Reshaping a minibinder for a Ruminococcus AraC-type protein

A tyrosine near the end of a helix is the landmark of this binding site, with a short loop beside it and histidine-rich strands nearby. It belongs to our target, an AraC-type DNA-binding domain-containing protein from Ruminococcus. Every structure and every shift in binding below is computed, and none has been measured.

The target: MRMDELGYHHRHGLDFNIERPQGAGDWLLLLIKTPAIFQIEGEEIHATAGSYILYTSEYPQFYRTDPKHGEYIDDWMHFGPDEQEQALIKHYEIPLNKPVCLGDITGLSMLMRTMCHEFYSAHTHRVDTVNAYFHILLNKLHEQLESLAPVSVFSESNYGERLMWIRECIFRRQGYTWNIDDMAADLSLSRSRFQHLYSETFGTSVTQDIITSRIQFATELLKNPEIPIEKVAEMCGYASASYFIRQFKEQTGSTPSQFRKKI

The starting binder, 81 residues long: MREYNEQAREFLEQAIELLRELGFSDDEIWEIIEELQNYRGKSLDYLRDYIVEKVGASDTPELNELFFLLFQFSLRIHPRH

The predicted pose of the binder on its target:
Amino acid sequence: MRMDELGYHHRHGLDFNIERPQGAGDWLLLLIKTPAIFQIEGEEIHATAGSYILYTSEYPQFYRTDPKHGEYIDDWMHFGPDEQEQALIKHYEIPLNKPVCLGDITGLSMLMRTMCHEFYSAHTHRVDTVNAYFHILLNKLHEQLESLAPVSVFSESNYGERLMWIRECIFRRQGYTWNIDDMAADLSLSRSRFQHLYSETFGTSVTQDIITSRIQFATELLKNPEIPIEKVAEMCGYASASYFIRQFKEQTGSTPSQFRKKI
Amino acid sequence: MREYNEQAREFLEQAIELLRELGFSDDEIWEIIEELQNYRGKSLDYLRDYIVEKVGASDTPELNELFFLLFQFSLRIHPRH
């Protein structure tokens, strides 16, 4: 297959609306994470979250945000399947050009995320690796269509490596404002499930690690006496200097001012 | 000026921070961002090659995360869906 472009977990508001009366010129896979409205052969179709659609290259495309929900979120892939892949899609009897409810698409979405990381990487074999993942995607989509049960592509051990990478980013990017919901979405997990897996893996919460990282950044900033304590708090992501001072003392045993005097 | 959606802004901020950690100057960072904003079918290989040459390393976790962040930003300012 030829991969043209792909994205994962794209969020749009009320004004999102696609109208391609002649199709896109390539095939399009959508994994629908929010309710969405489609126009297909003159009919308005309301797809639930956990649906997919596989558009062929010239099929008319009309889809938009469901205004009752207020946002549209999907994973998407624009691609060109070869003759063997098209024959496989036909052999699997994979529905085309209509939304189909799968239910829990977490496994398929995680595979899409993995393909995004590979396709946009500098990995030597990224093109061939993306092709291999695409064939896994077709197999897993077929299995989920047959059983209507969630598929799994990665084991719990795969979460361990990805959670380690997230933790390294937390401590490497000290002062960045972290969003726990976005971290969970990056792993195709709920916030609650992500926090649980993180704590099981590392023996500490993601929230505590963010605090630890902020305080470490604060100690480096305090080495510069020209930076006022209120500015240090602001640079570490605190809305209140009073709260920063209390948390700094709780974490280090002294106030920021006392700490600064000893270095 | 141009208002990016929340996701695009978040990817851009992460990419800028990582570019600084990798030793890029502010001028170099703005050149990369300008390139992404004006991207119209240029090969992804061109941008990868430029950044790899500047860093003097290839296929590291930091570079692969950077490319992911830069292109996720680009996709959100030039949506194709």

At the start, the binder's helix 3 meets the target around that tyrosine, Y120. Its helix 4 spans the target's helix and strands, while its helix 1 and C-terminal tail touch the strands. Each round makes one or more replacements in the template, meaning the best binder so far.

Round 1. Applied to this binder, E13Y is predicted to be neutral for binding. The helix 1 glutamate has no lasting partner, and the tyrosine only grazes the target's R173, probably too little to matter. The template stays.

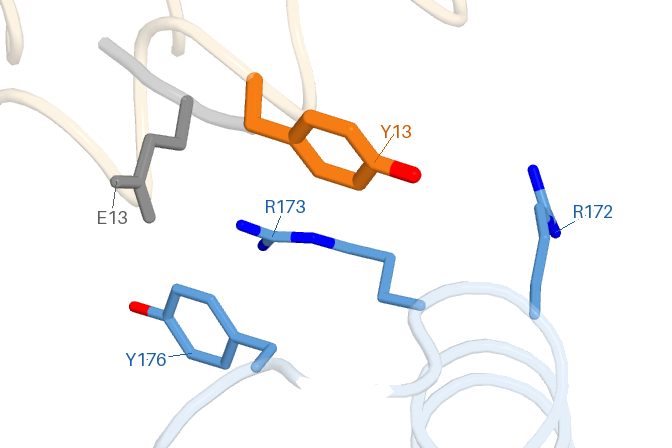
E13Y, with the old side chain in gray, the new one in orange and target residues R172, R173 and Y176 in blue. Each close-up shows one of several predicted models, with close polar atoms joined by dashes; the discussion ignores those that don't recur across predictions.

Round 2. P79D is a probable improvement in modelled binding. Neither proline nor aspartate holds a target contact from this tail position, so the effect may be indirect, perhaps through a freer backbone. The binder's H81 adds a hydrogen bond to the target's Y63 and packing against its D74. Meanwhile, binder L75 leaves target Y120, binder R76 loses its hydrogen bond to target H10, and binder R80 loses its salt bridge to target D26. P79D joins the template.

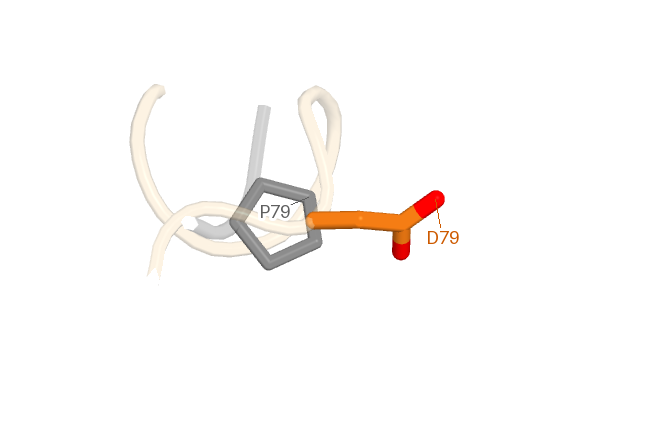
P79D, with no target residue near enough to draw.

Round 3. For the binder carrying E6Y and F68P, predicted association is strongly disfavored relative to the template. E6, in helix 1, has no regular partner, whereas F68, in helix 4, rests against the target's C116 and H117. The variant cannot be placed reliably. Proline removes the aromatic ring and tends to break helices, making it the likelier culprit, though the replacements are not separated. Both are dropped.

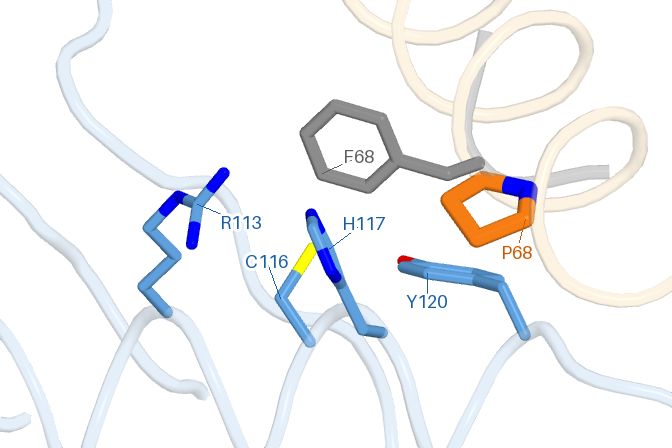
F68P with target residues R113, C116, H117 and Y120.

Round 4. The variant with R48Q and R80K is one to drop, as it is expected to bind worse. R48, in helix 3, hydrogen-bonds to the backbone of the target's S121 and lies against its A122 and R126. Glutamine trades all this for a bond to the backbone of target Y120. In the tail, lysine preserves R80's salt bridge to target E5 and adds packing on E5 and W76, so suspicion falls on position 48.

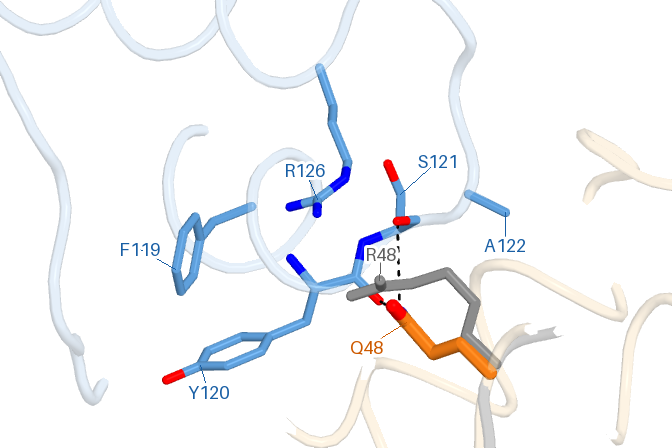
R48Q with target residues F119 to A122 and R126.

Round 5. With R80Y, computed binding persists unchanged relative to the template. The salt bridge to the target's E5 gives way to packing against its W76, and one may offset the other. The template keeps arginine.

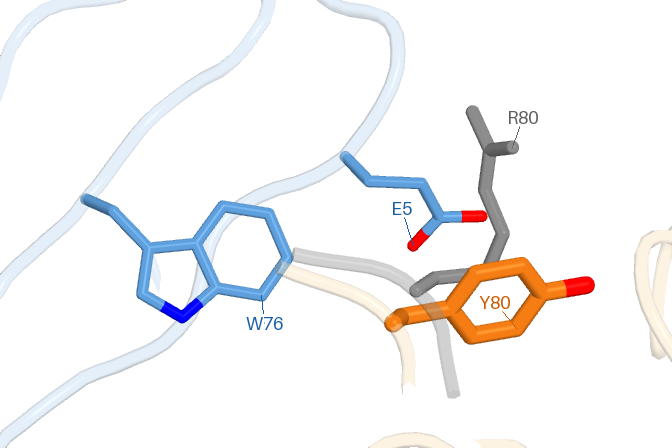
R80Y with target residues E5 and W76.

Round 6. Applied alone, R48Q is predicted to be detrimental to binding. The shorter side chain merely brushes the target's Y120 and S121, and new packing between binder R80 and target W76 does not make up for it. Arginine's reach and backbone bonding seem worth the cost of sitting near the target's positive R126. R48 stays.

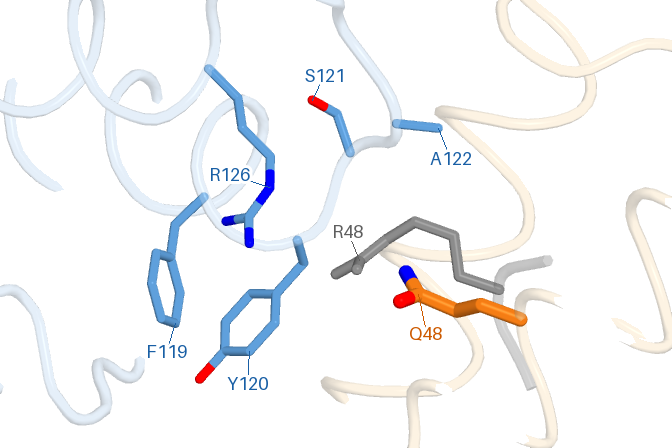
R48Q beside target residues F119, Y120, S121, A122 and R126.

Round 7. F68Y is a probable wash for predicted binding. Tyrosine lies against the target's C116 and H117 just as phenylalanine does, suggesting that the ring does the work and the hydroxyl adds little. The template is unchanged.

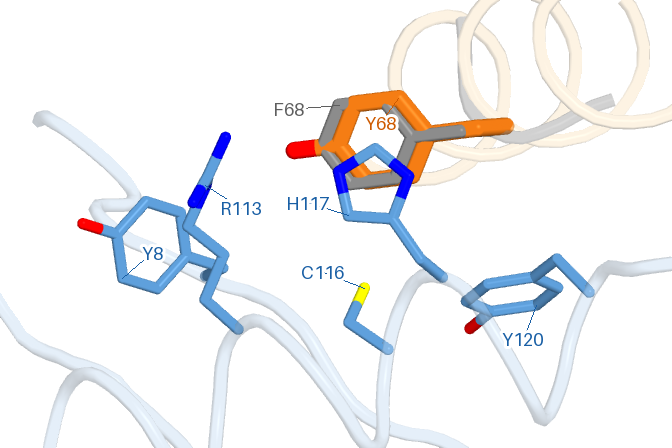
F68Y with target residues Y8, R113, C116, H117 and Y120.

Round 8. For the binder carrying R48Y, modelled association is disfavored relative to the template. Tyrosine finds no stable contact in place of arginine's hold on the target loop. Binder D45 also loses its salt bridge to target R126, although binder L75 regains target Y120. Bulk alone apparently cannot substitute for arginine, which stays.

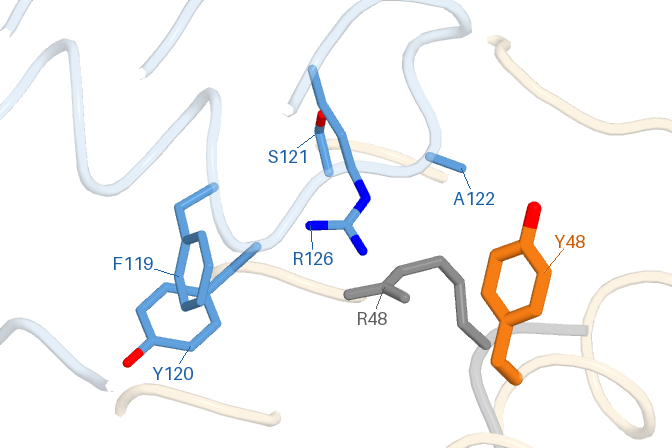
R48Y with target residues F119 to A122 and R126.

Round 9. The variant with F68Y and R80K shows no gain and no loss in predicted binding. The ring still meets the target's C116 and H117, and lysine still pairs with its E5. Each replacement conserves the original chemistry, which probably explains the tie. Neither is adopted.

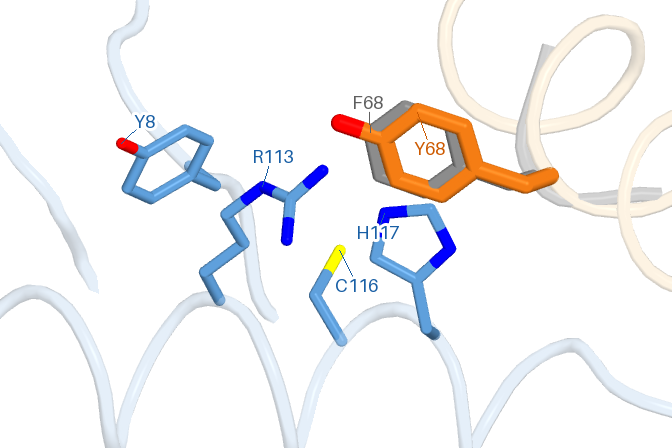
F68Y with target residues Y8, R113, C116 and H117.

Round 10. With D45E and F68E, computed binding deteriorates sharply. In the template, D45 in helix 3 pairs with the target's R126, and F68 covers its C116 and H117. The variant has no trustworthy bound arrangement. Putting a charge where a ring was packed looks harsher than lengthening an acid, but either could contribute. Both are discarded.

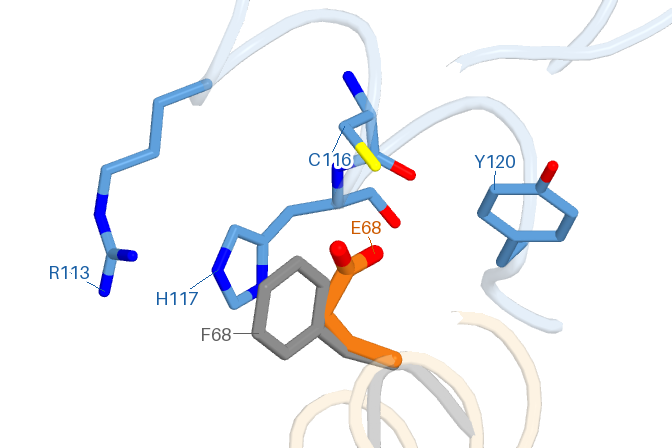
F68E, laid onto the earlier design's pose, with target residues R113, C116, H117 and Y120.

Round 11. Applied together, F68Q and F71L are predicted to be highly detrimental to binding. They strip helix 4 of the rings that meet the target's C116 and H117 (from position 68) and Y120 (from 71), and the variant's placement becomes uncertain. This target helix seems to suit broad aromatic surfaces, though the blame cannot be divided. The template keeps both rings.

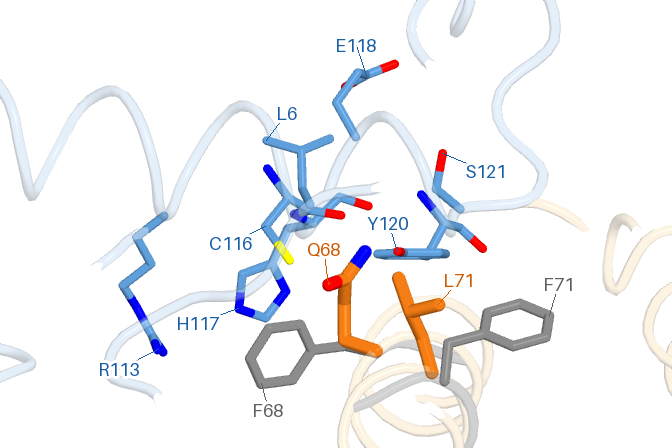
F68Q and F71L, laid onto the earlier design's pose, with target residues including C116, H117 and Y120.

Round 12. R48W with F67W is a probable impairment, and the predicted loss is large. Both original residues engage the target's S121 and A122, with F67 reaching them from helix 4. No dependable complex emerges for the variant. The tryptophans may crowd this loop, but there are no new contacts to confirm that. Neither is kept.

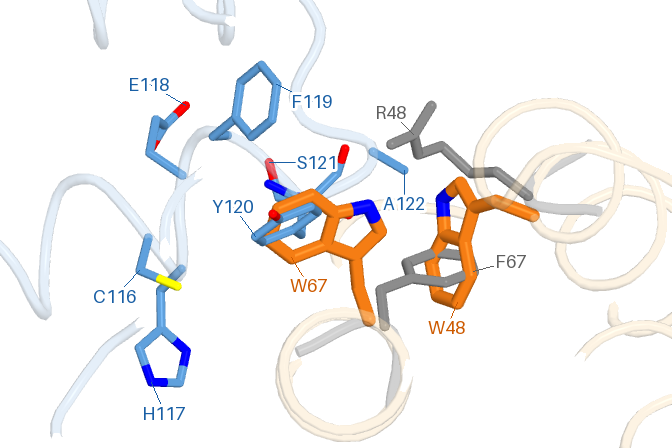
F67W and R48W, laid onto the earlier design's pose, with target residues C116 to A122.

Round 13. For the binder carrying L44I and R76L, predicted association is strongly favored over the template. In helix 3, L44 has no persistent contact in the template, whereas isoleucine settles against the target's Y120. In helix 4, leucine gives up R76's bond to the backbone of target Y8 but still leans on target H10. Elsewhere, binder E10 gains a salt bridge to target R11, and binder R48 adds a bond to the backbone of target Y120 and packing on S121. Binder H81 leaves target H12. A better nonpolar fit is a plausible reason, though neither replacement can take the credit alone. Both enter the template.

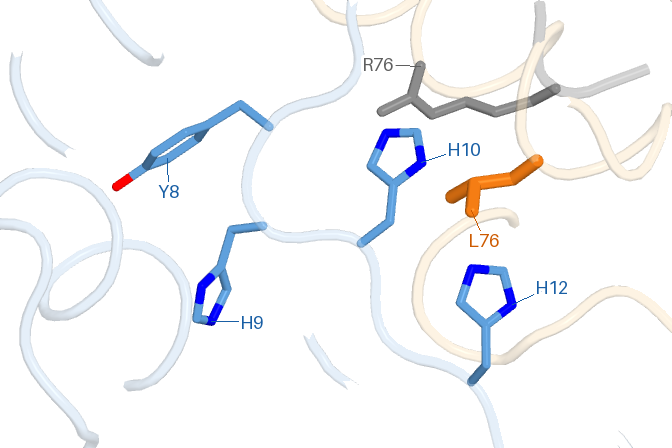
R76L with target residues Y8, H9, H10 and H12.

Round 14. The N64D variant is a keeper, expected to bind the target better. The helix 4 asparagine touches the target's S121 and hydrogen-bonds to its A122 backbone and H123. Aspartate concentrates on H123, both bonding and packing there, perhaps because a carboxylate is a stronger partner for histidine. Binder F67 gains contact with target Y120, while binder R48 stops packing on target S121 and binder D59 loses its bond to H123. N64D is carried forward.

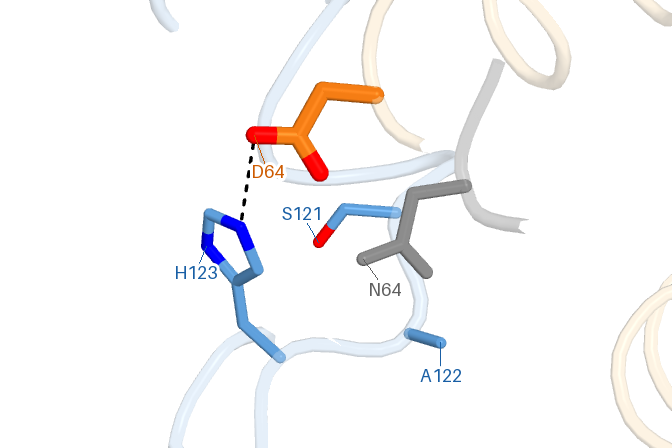
N64D with target residues S121, A122 and H123.

Round 15. With Q37E, modelled binding remains about the same. Neither side chain engages the target from this spot in helix 2. Elsewhere, binder E17 gains packing and a salt bridge with target R173, while binder E10 comes near the like-charged target D182, effects that may cancel. Q37 stays.

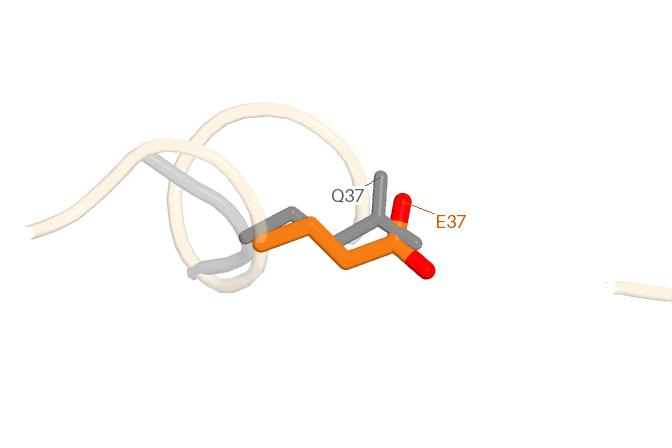
Q37E, with the old binder laid onto the new pose and no target residue near enough to draw.

Round 16. Applied to this binder, F67L and H81G are predicted to weaken binding. Leucine retains the target's Y120 and S121 but misses A122. At the tail's tip, glycine keeps the backbone bonds to target R20 and H78. It forfeits histidine's packing among target F16, Y63, D74 and W76, along with hydrogen bonds to Y63 and D74. Binder residues I44, L75 and R80 gain contacts, while E65, F68 and Q72 lose some. The emptied pocket is a likely cause, but H81G is not tested alone. The template stays.

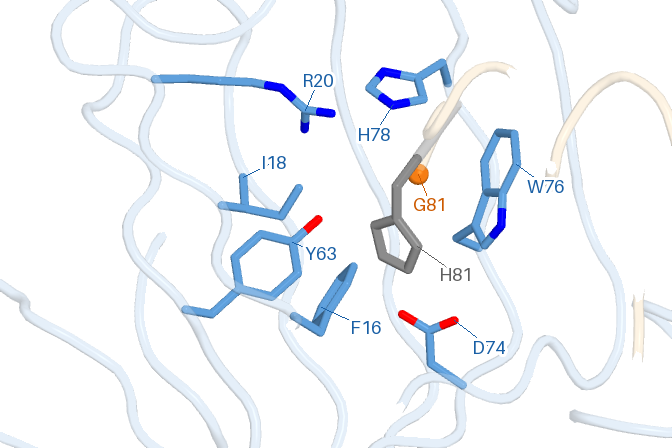
H81G with target residues F16, I18, R20, Y63, D74, W76 and H78.

The best design overall carries L44I, N64D, R76L and P79D. It is predicted to bind far better than the start, with a confidently modelled interface.

Its sequence: MREYNEQAREFLEQAIELLRELGFSDDEIWEIIEELQNYRGKSIDYLRDYIVEKVGASDTPELDELFFLLFQFSLLIHDRH

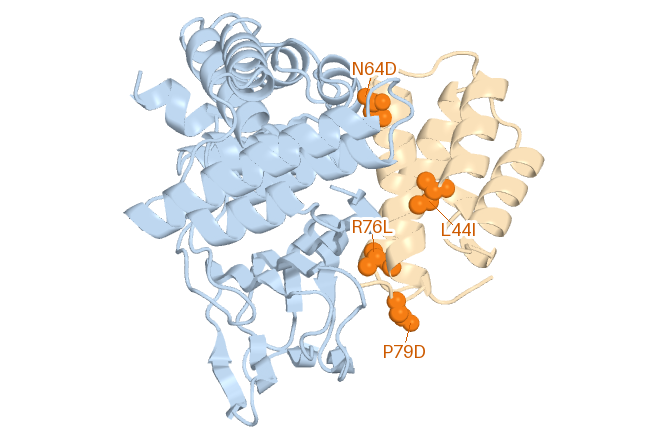
The final complex, with the target in pale blue, the binder in pale orange and side chains that differ from the start as orange spheres.

So what does this target want? Along its helix and loop, from C116 to A122, the predictions favor rings at binder positions 67, 68 and 71, with phenylalanine or tyrosine equally suitable at 68. They favor arginine at 48 to reach the target's backbone, and aspartate at 64 to meet its H123. Isoleucine at 44 and leucine at 76 are favored as a pair, facing target Y120 and H10. In the binder's tail, the preferred design has aspartate at 79 and a pocket-filling histidine at 81, while position 80 accepts arginine, lysine or tyrosine.

The predictions argue against glutamine or tyrosine at 48. From paired replacements only, they also warn against proline, glutamate or glutamine at 68, tryptophans at 48 and 67, and trimming the side chains at 67, 71 and 81.